# Editing a minibinder against a cupin domain protein

The target is the cupin type-2 domain-containing protein from Mizuhopecten yessoensis.

Target sequence, possibly one domain of the protein: MSISRELKVEKWDEEVDGRLCEQSMERKLKLKGYSFTRYEFPPGMVFPDHSHNWTKKDSIVTGRFQFCMYGQTVTLEPGDMIDVPKKEVHNAAVKGSTPVVFYDATRT

Starting binder: MLSRRERRRLLRELRRAAREAVRAERRSGGSSEALAAFIAMAQRALDEAFPPHSLAYLDASGTPVLVVEGVRHPLPARRR

Modelled complex:
């Protein structure tokens, strides 16, 4: 079966997840069973096309993070999460003038 | 698991490849294809050699950067 893939952005829900901040993002990721690394990406940073050997969950707490996969583009906003399956080619960039606080999460 | 020596060797090889990519970009009048190819190759090498969460990217100046186990390894930048 040939399936057209759609980017699925998970939105932050403060009634469920609490007030958005680094602590609550880390708590949500831990509760979902993820290990993660925090990064701070300054404006102008670019990730050209690449892929990873692991499925990842990408999420941000600040800034705007453009993400492109499957020929589709979304701009993540604070609290947004997106799953990146292993081997899938994607690219990304920090947009705007606000640094992005980024969580790179994996679950085995 | 890479030994300390193997980890250093990989980083040296990646630094060399970054220099070649920067030189190739300069020879091509600023085309970024060589740097993008380097980043893709570097990310694959990091994925094979280290646990998840290692990154390769271009910063705002176009300088390739690796982050390995939380440590930034700036690579050679474009000269002038």
């Amino acid at each position: 079966m040939s399936i057209s893939r759609e980017l699925k952005v998970e939105k932050w829900d403060e009634e469920v997840d609490g007030r958005l901040c680094e602590q609550s993002m880390e708590r949500k990721l831990k509760l979902k069973g993820y290990s993660f690394t925090r990064y701070e990406f300054p404006p102008g940073m670019v990730f050209p096309d690449h892929s990873h050997n692991w499925t990842k969950k990408d999420s941000i707490v600040t800034g705007r993070f453009q993400f492109c996969m499957y020929g589709q583009t979304v701009t993540l906003e604070p609290g947004d999460m997106i799953d990146v399956p292993k081997k899938e080619v994607h690219n990304a960039a920090v947009k705007g003038s606000t640094p992005v606080v980024f969580y790179d999460a994996t679950r085995t | 698991m890479l030994s300390r020596r193997e980890r250093r060797r990989l980083l040296r090889e990646l630094r060399r490849a970054a220099r070649e990519a920067v030189r190739a970009e300069r020879r091509s009048g600023g085309s970024s294809e060589a740097l993008a190819a380097f980043i893709a190759m570097a990310q694959r090498a990091l994925d094979e050699a280290f646990p998840p969460h290692s990154l390769a990217y271009l910063d705002a100046s176009g300088t390739p950067v690796l982050v390995v186990e939380g440590v930034r390894h700036p690579l050679p930048a474009r000269r002038r």

All structures here are predicted, and every effect on binding is computed from them rather than measured.

Round 1. The first edits to the binder are P52D/L55E, and their predicted effect is negative. A loop proline and a leucine in the first strand both become acidic. Neither this variant nor the starting design docks convincingly, so contacts cannot explain the difference. The starting design remains the incumbent.

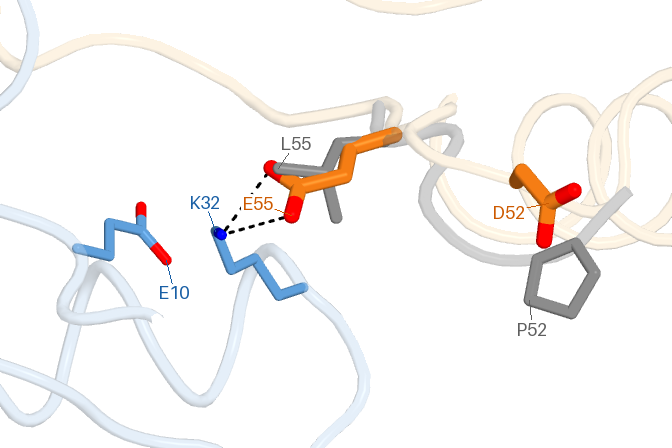
P52D/L55E near target E10 and K32, with the old binder laid onto the new pose, old side chains in gray, new ones in orange and target residues in blue. In every panel, a dashed line is a polar contact in that particular model; some don't hold up in repeat predictions, and the text doesn't count them.

Round 2. D59E/A60S comes out behind in the prediction. It lengthens an acid in the first strand and adds a hydroxyl to the following loop. There is still no reliable pose to interpret, and both edits are dropped.

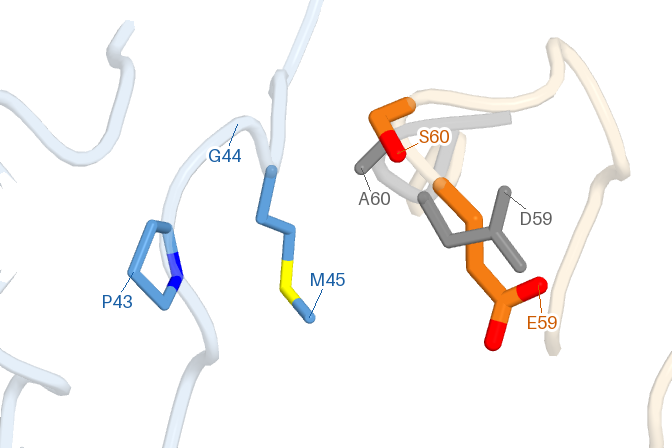
D59E/A60S with target P43, G44 and M45.

Round 3. D47Y/P52L is expected to reduce affinity. An aromatic ring on the second helix and a leucine in the loop offer more nonpolar surface, but the binder's placement stays uncertain. The incumbent stands.

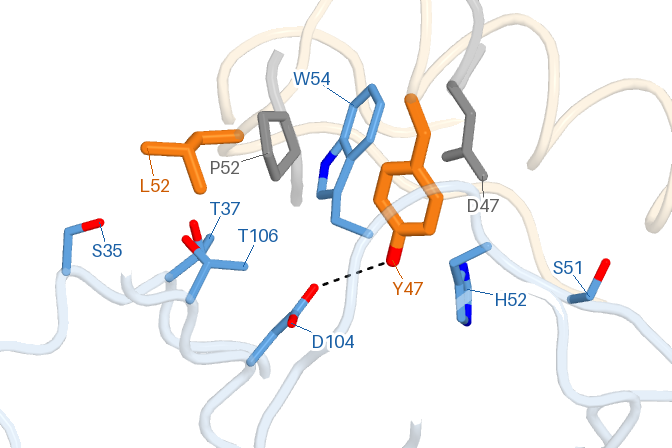
D47Y/P52L with target residues including H52, W54, D104 and T106.

Round 4. A40H leaves predicted binding about where it was. Replacing a methyl with an imidazole on the second helix does not settle the binder onto the target, and the alanine stays.

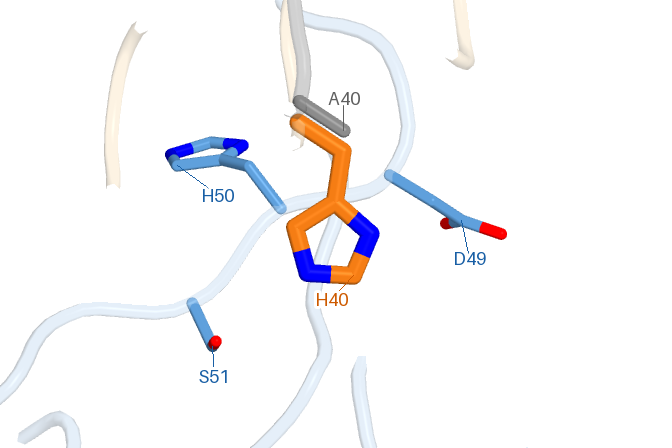
A40H with target D49, H50 and S51.

Round 5. A36T/E48D is predicted to boost binding, and the complex now has a credible pose. Both edits lie on the second helix, where T36 rests against target P48 and D48 hydrogen-bonds to target N53. Threonine offers a little more surface to a proline ring than alanine does, and a carboxylate is a natural partner for asparagine. Either edit or both could be responsible, and the pair forms the new incumbent.

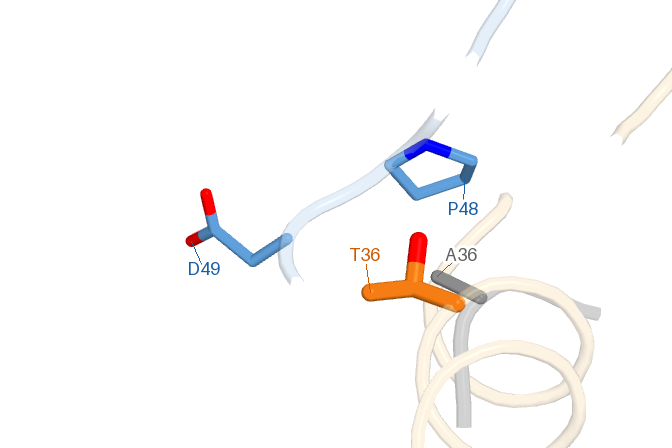
A36T with target P48 and D49.

Round 6. With V67L, the design is predicted to bind more tightly. This second-strand position lies against target Y39 both before and after, but the surrounding contacts shift. Binder P51 picks up target W54, and binder L55 picks up target F47. Meanwhile binder P52 leaves target T106, and binder H53 loses its hydrogen bond to target S35 and its contact with target A105. The longer leucine may seat the binder better on the target's aromatic rings, and it is kept.

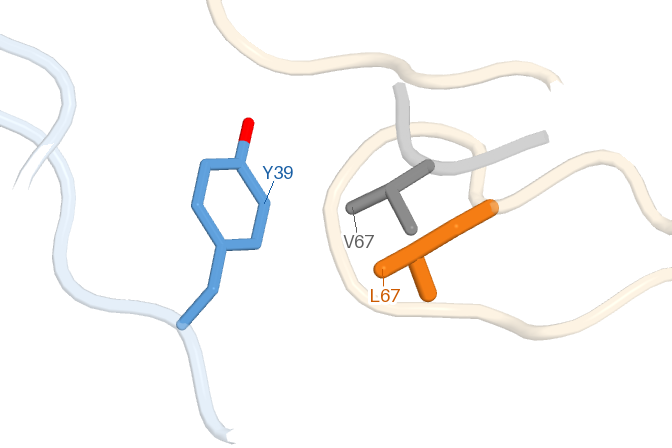
V67L with target Y39.

Round 7. S54A/V68I comes out ahead in the prediction and is carried forward. Loop residue 54 only grazes target Y39, with or without its hydroxyl, and residue 68 in the second strand has no lasting target contact in either form. Binder D47 and D48 actually lose their hydrogen bonds to target N53. The contacts do not explain the gain, which might come from packing within the binder.

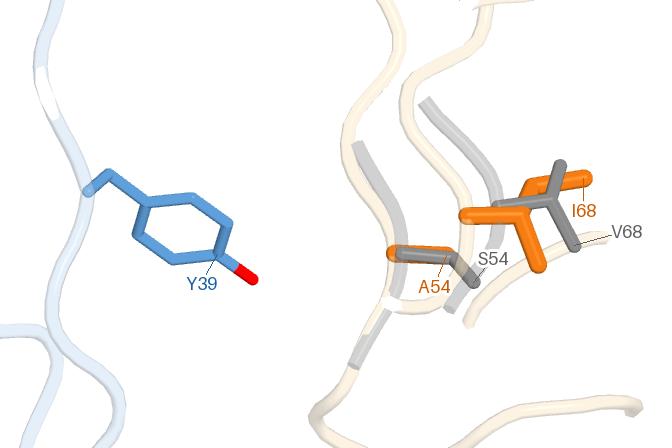
S54A/V68I with target Y39.

Round 8. L55Y/R72K is predicted to diminish binding sharply. In the incumbent, L55 sits among target Y39, F41 and F47. Tyrosine keeps Y39 and F47 but gives up F41, and forms hydrogen bonds to target K56 and D104; binder D47 also gains packing against target H52. In the third strand, lysine loses the light touch that R72 has on target E40 and P42. New polar contacts may be a poor trade for leucine's fit in the aromatic cluster, though R72K could share the blame. Neither edit is kept.

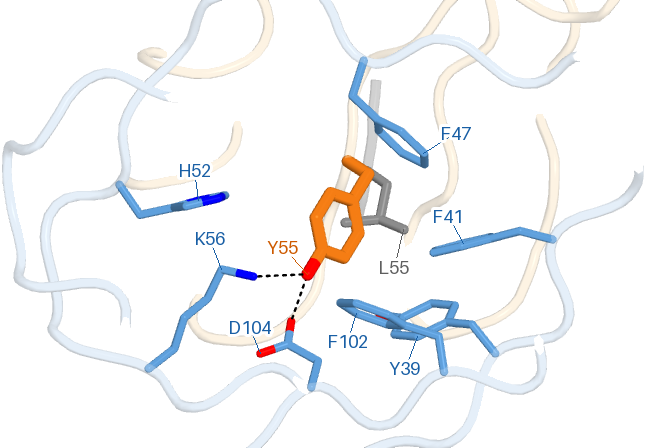
L55Y with target residues including Y39, F41, F47, K56 and D104.

Round 9. E33A is essentially neutral in the prediction. Neither glutamate nor alanine at this second-helix position engages the target consistently, which fits the charge mattering little. The incumbent keeps E33.

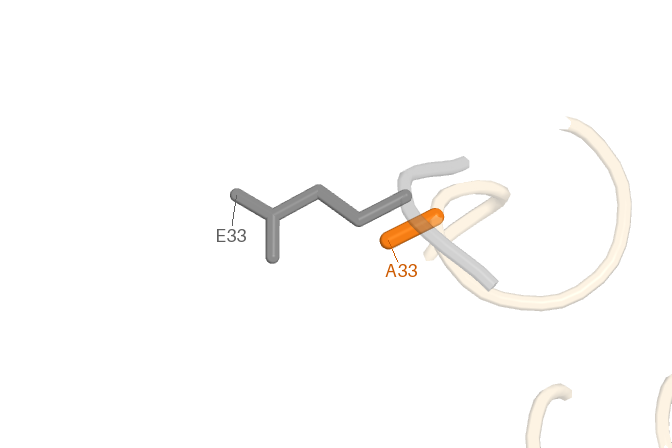
E33A, with no target residue close enough to draw.

Round 10. For L58E, the predicted effect is strongly negative. L58, in the first strand, makes a backbone-to-backbone hydrogen bond with target V46 and lays its side chain on target P48. The glutamate variant has no dependable pose and is discarded. Glutamate could make the same backbone bond in principle, so the likely trouble is a charge where the target presents a nonpolar ring.

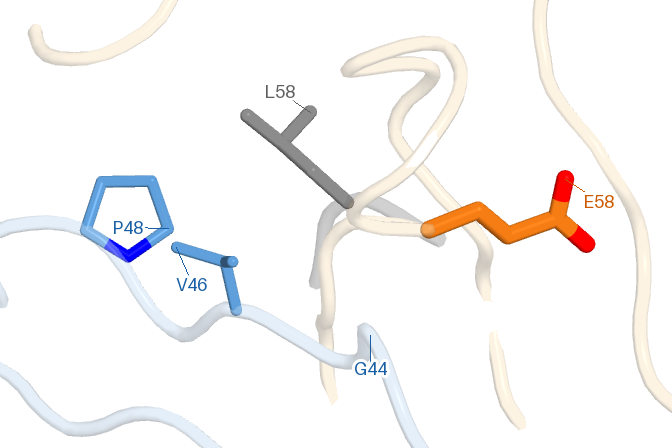
L58E laid onto the earlier design's pose, with target G44, V46 and P48.

Round 11. Q43R/Y57W is expected to reduce affinity greatly. In the incumbent, Q43 on the second helix leans on target H52, and Y57 in the first strand covers target M45 and F47. With both side chains enlarged, the binder no longer docks reliably. Crowding at either site is plausible, as is a cost from the new charge, but the two edits cannot be separated. Both are dropped.

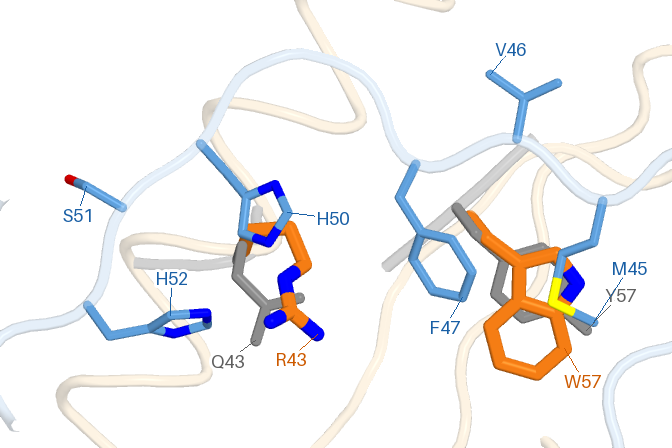
Q43R/Y57W with target residues including M45, F47, H50 and H52.

Round 12. E69D makes no appreciable difference to predicted binding. It shortens a loop acid that has no stable partner on the target at either length, and the incumbent is unchanged.

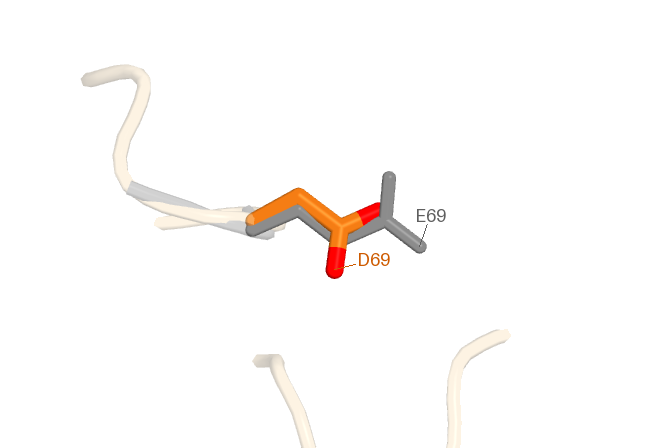
E69D, with no target residue near enough to show.

Round 13. The A54V variant is predicted to bind much more weakly and is set aside. Valine, like alanine, only brushes target Y39, and binder D48 even recovers its hydrogen bond to target N53, so the contacts offer no explanation. Since the pose accommodates both serine and alanine here, one possibility is that a branched side chain strains the loop.

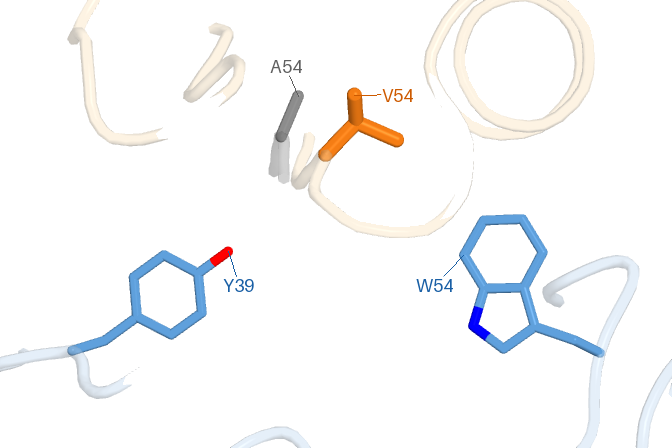
A54V with target Y39 and W54.

Round 14. Q43L/A60P comes out far behind in the prediction. The incumbent has Q43 against target H52 and loop residue A60 against target G44, whereas the variant cannot be placed with confidence. Leucine removes a polar amide beside the histidine, and proline restricts the backbone just after the first strand. As in round 11, Q43 changes alongside another residue, so its own importance remains unproven. Neither edit survives.

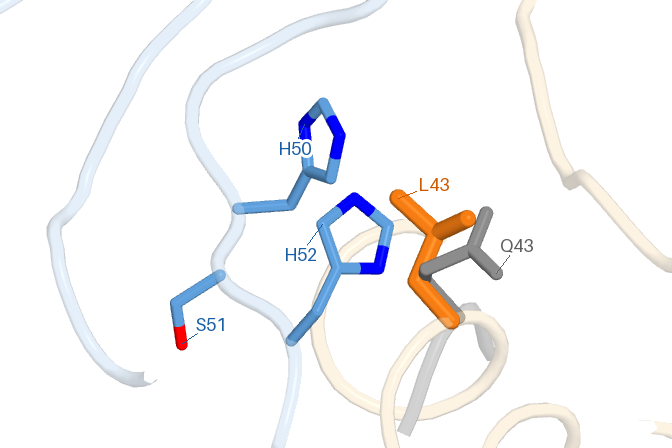
Q43L with target H50, S51 and H52.

Round 15. D47K/A56V is predicted to diminish binding severely. D47, on the second helix, hydrogen-bonds to target H52 and lies against target W54, while A56 in the first strand just reaches target F47. The variant loses its defined pose. Reversing the charge could break the histidine interaction, and valine could crowd the strand; either might suffice. The incumbent holds.

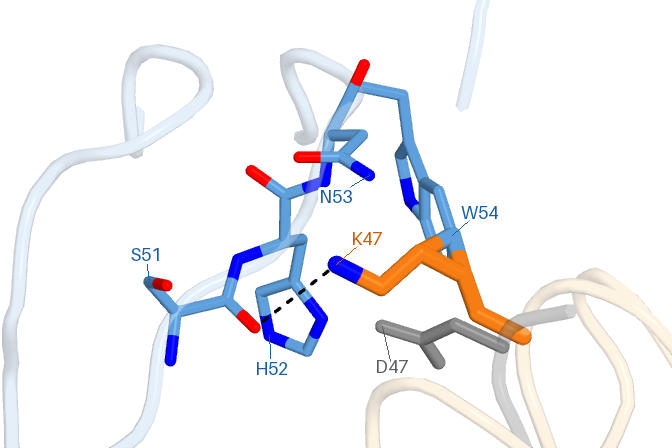
D47K with target S51, H52, N53 and W54.

Round 16. P51G is expected to enhance affinity. Glycine retains only a trace of proline's contact with target W54, but binder D47 gains packing against target H52. Removing the ring frees the loop's backbone, which may let neighbouring residues settle more comfortably. G51 joins the incumbent.

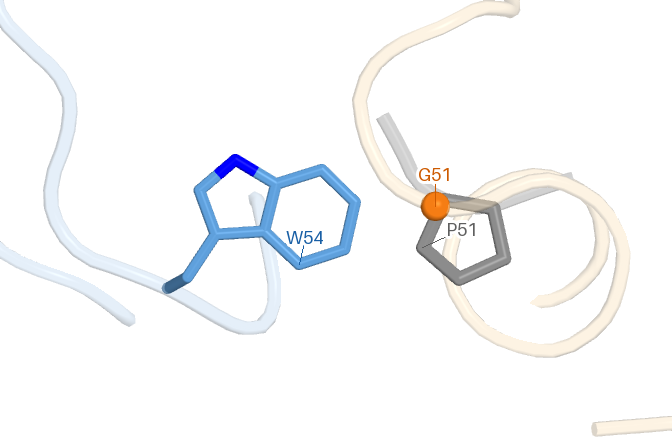
P51G with target W54.

Round 17. The predicted effect of M41E/V65G is positive, and both edits are kept. Neither position 41 on the second helix nor 65 in the second strand holds a target contact before or after, yet the loop's contacts rearrange. Binder P52 trades a backbone hydrogen bond to target Y39 for one to target K56, and returns to target T106. Binder H53 moves a hydrogen bond from target T37 to S35, and binder D47 gives up its packing against target H52. The benefit appears indirect and cannot be assigned to either edit alone.

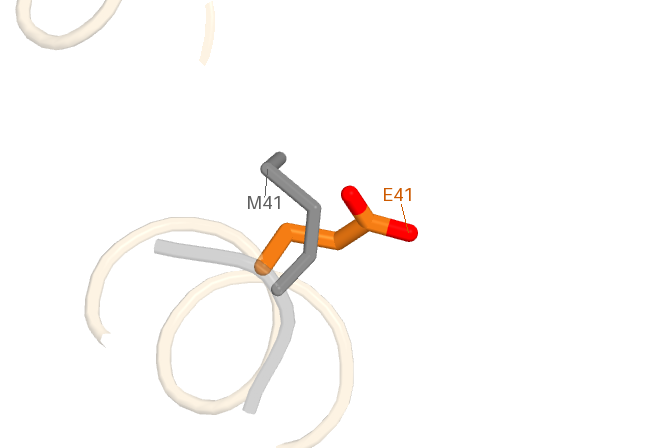
M41E, with no target residue within drawing range.

The best design carries A36T/M41E/E48D/P51G/S54A/V65G/V67L/V68I. It has a confidently modelled interface and is predicted to bind far more tightly than the starting design.

Final binder: MLSRRERRRLLRELRRAAREAVRAERRSGGSSEALTAFIAEAQRALDDAFGPHALAYLDASGTPGLLIEGVRHPLPARRR

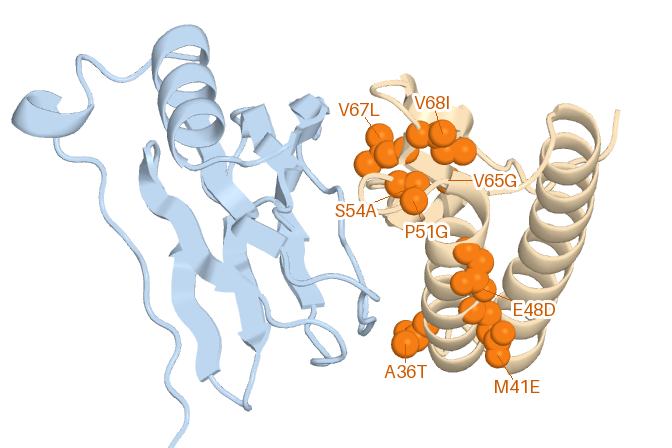
The whole final complex, with the target in pale blue, the binder in pale orange and side chains that differ from the start as orange spheres.

The predictions favor a binder that covers the target's aromatic cluster of Y39, F41 and F47 with nonpolar side chains, here leucines at binder positions 55 and 67. Alongside them, binder Y57 supplies an aromatic ring for target M45 and F47, L58 pairs its backbone with target V46 and covers target P48, and the small A60 meets target G44. From the second helix, T36 and I39 add packing against target P48, while the polar Q43 and D47 meet target H50, H52, N53 and W54. Binder R72 reaches target P42 and the backbone of target E40.

In the binder's loop, the predictions favor glycine at 51 and alanine at 54. Between them, P52 lies against target W54 and T106, and H53 supplies a polar ring that packs onto the target's strands and hydrogen-bonds to target S35 and D104. The clearest things to avoid are an acid at binder position 58 and valine at 54. Paired edits also argue, less directly, against polar replacements for L55, a larger ring at 57, a positive charge at 47, proline at 60 and replacing Q43. Extra hydrogen bonds alone are a poor guide on this surface, since designs that gain them can still be predicted to bind much more weakly.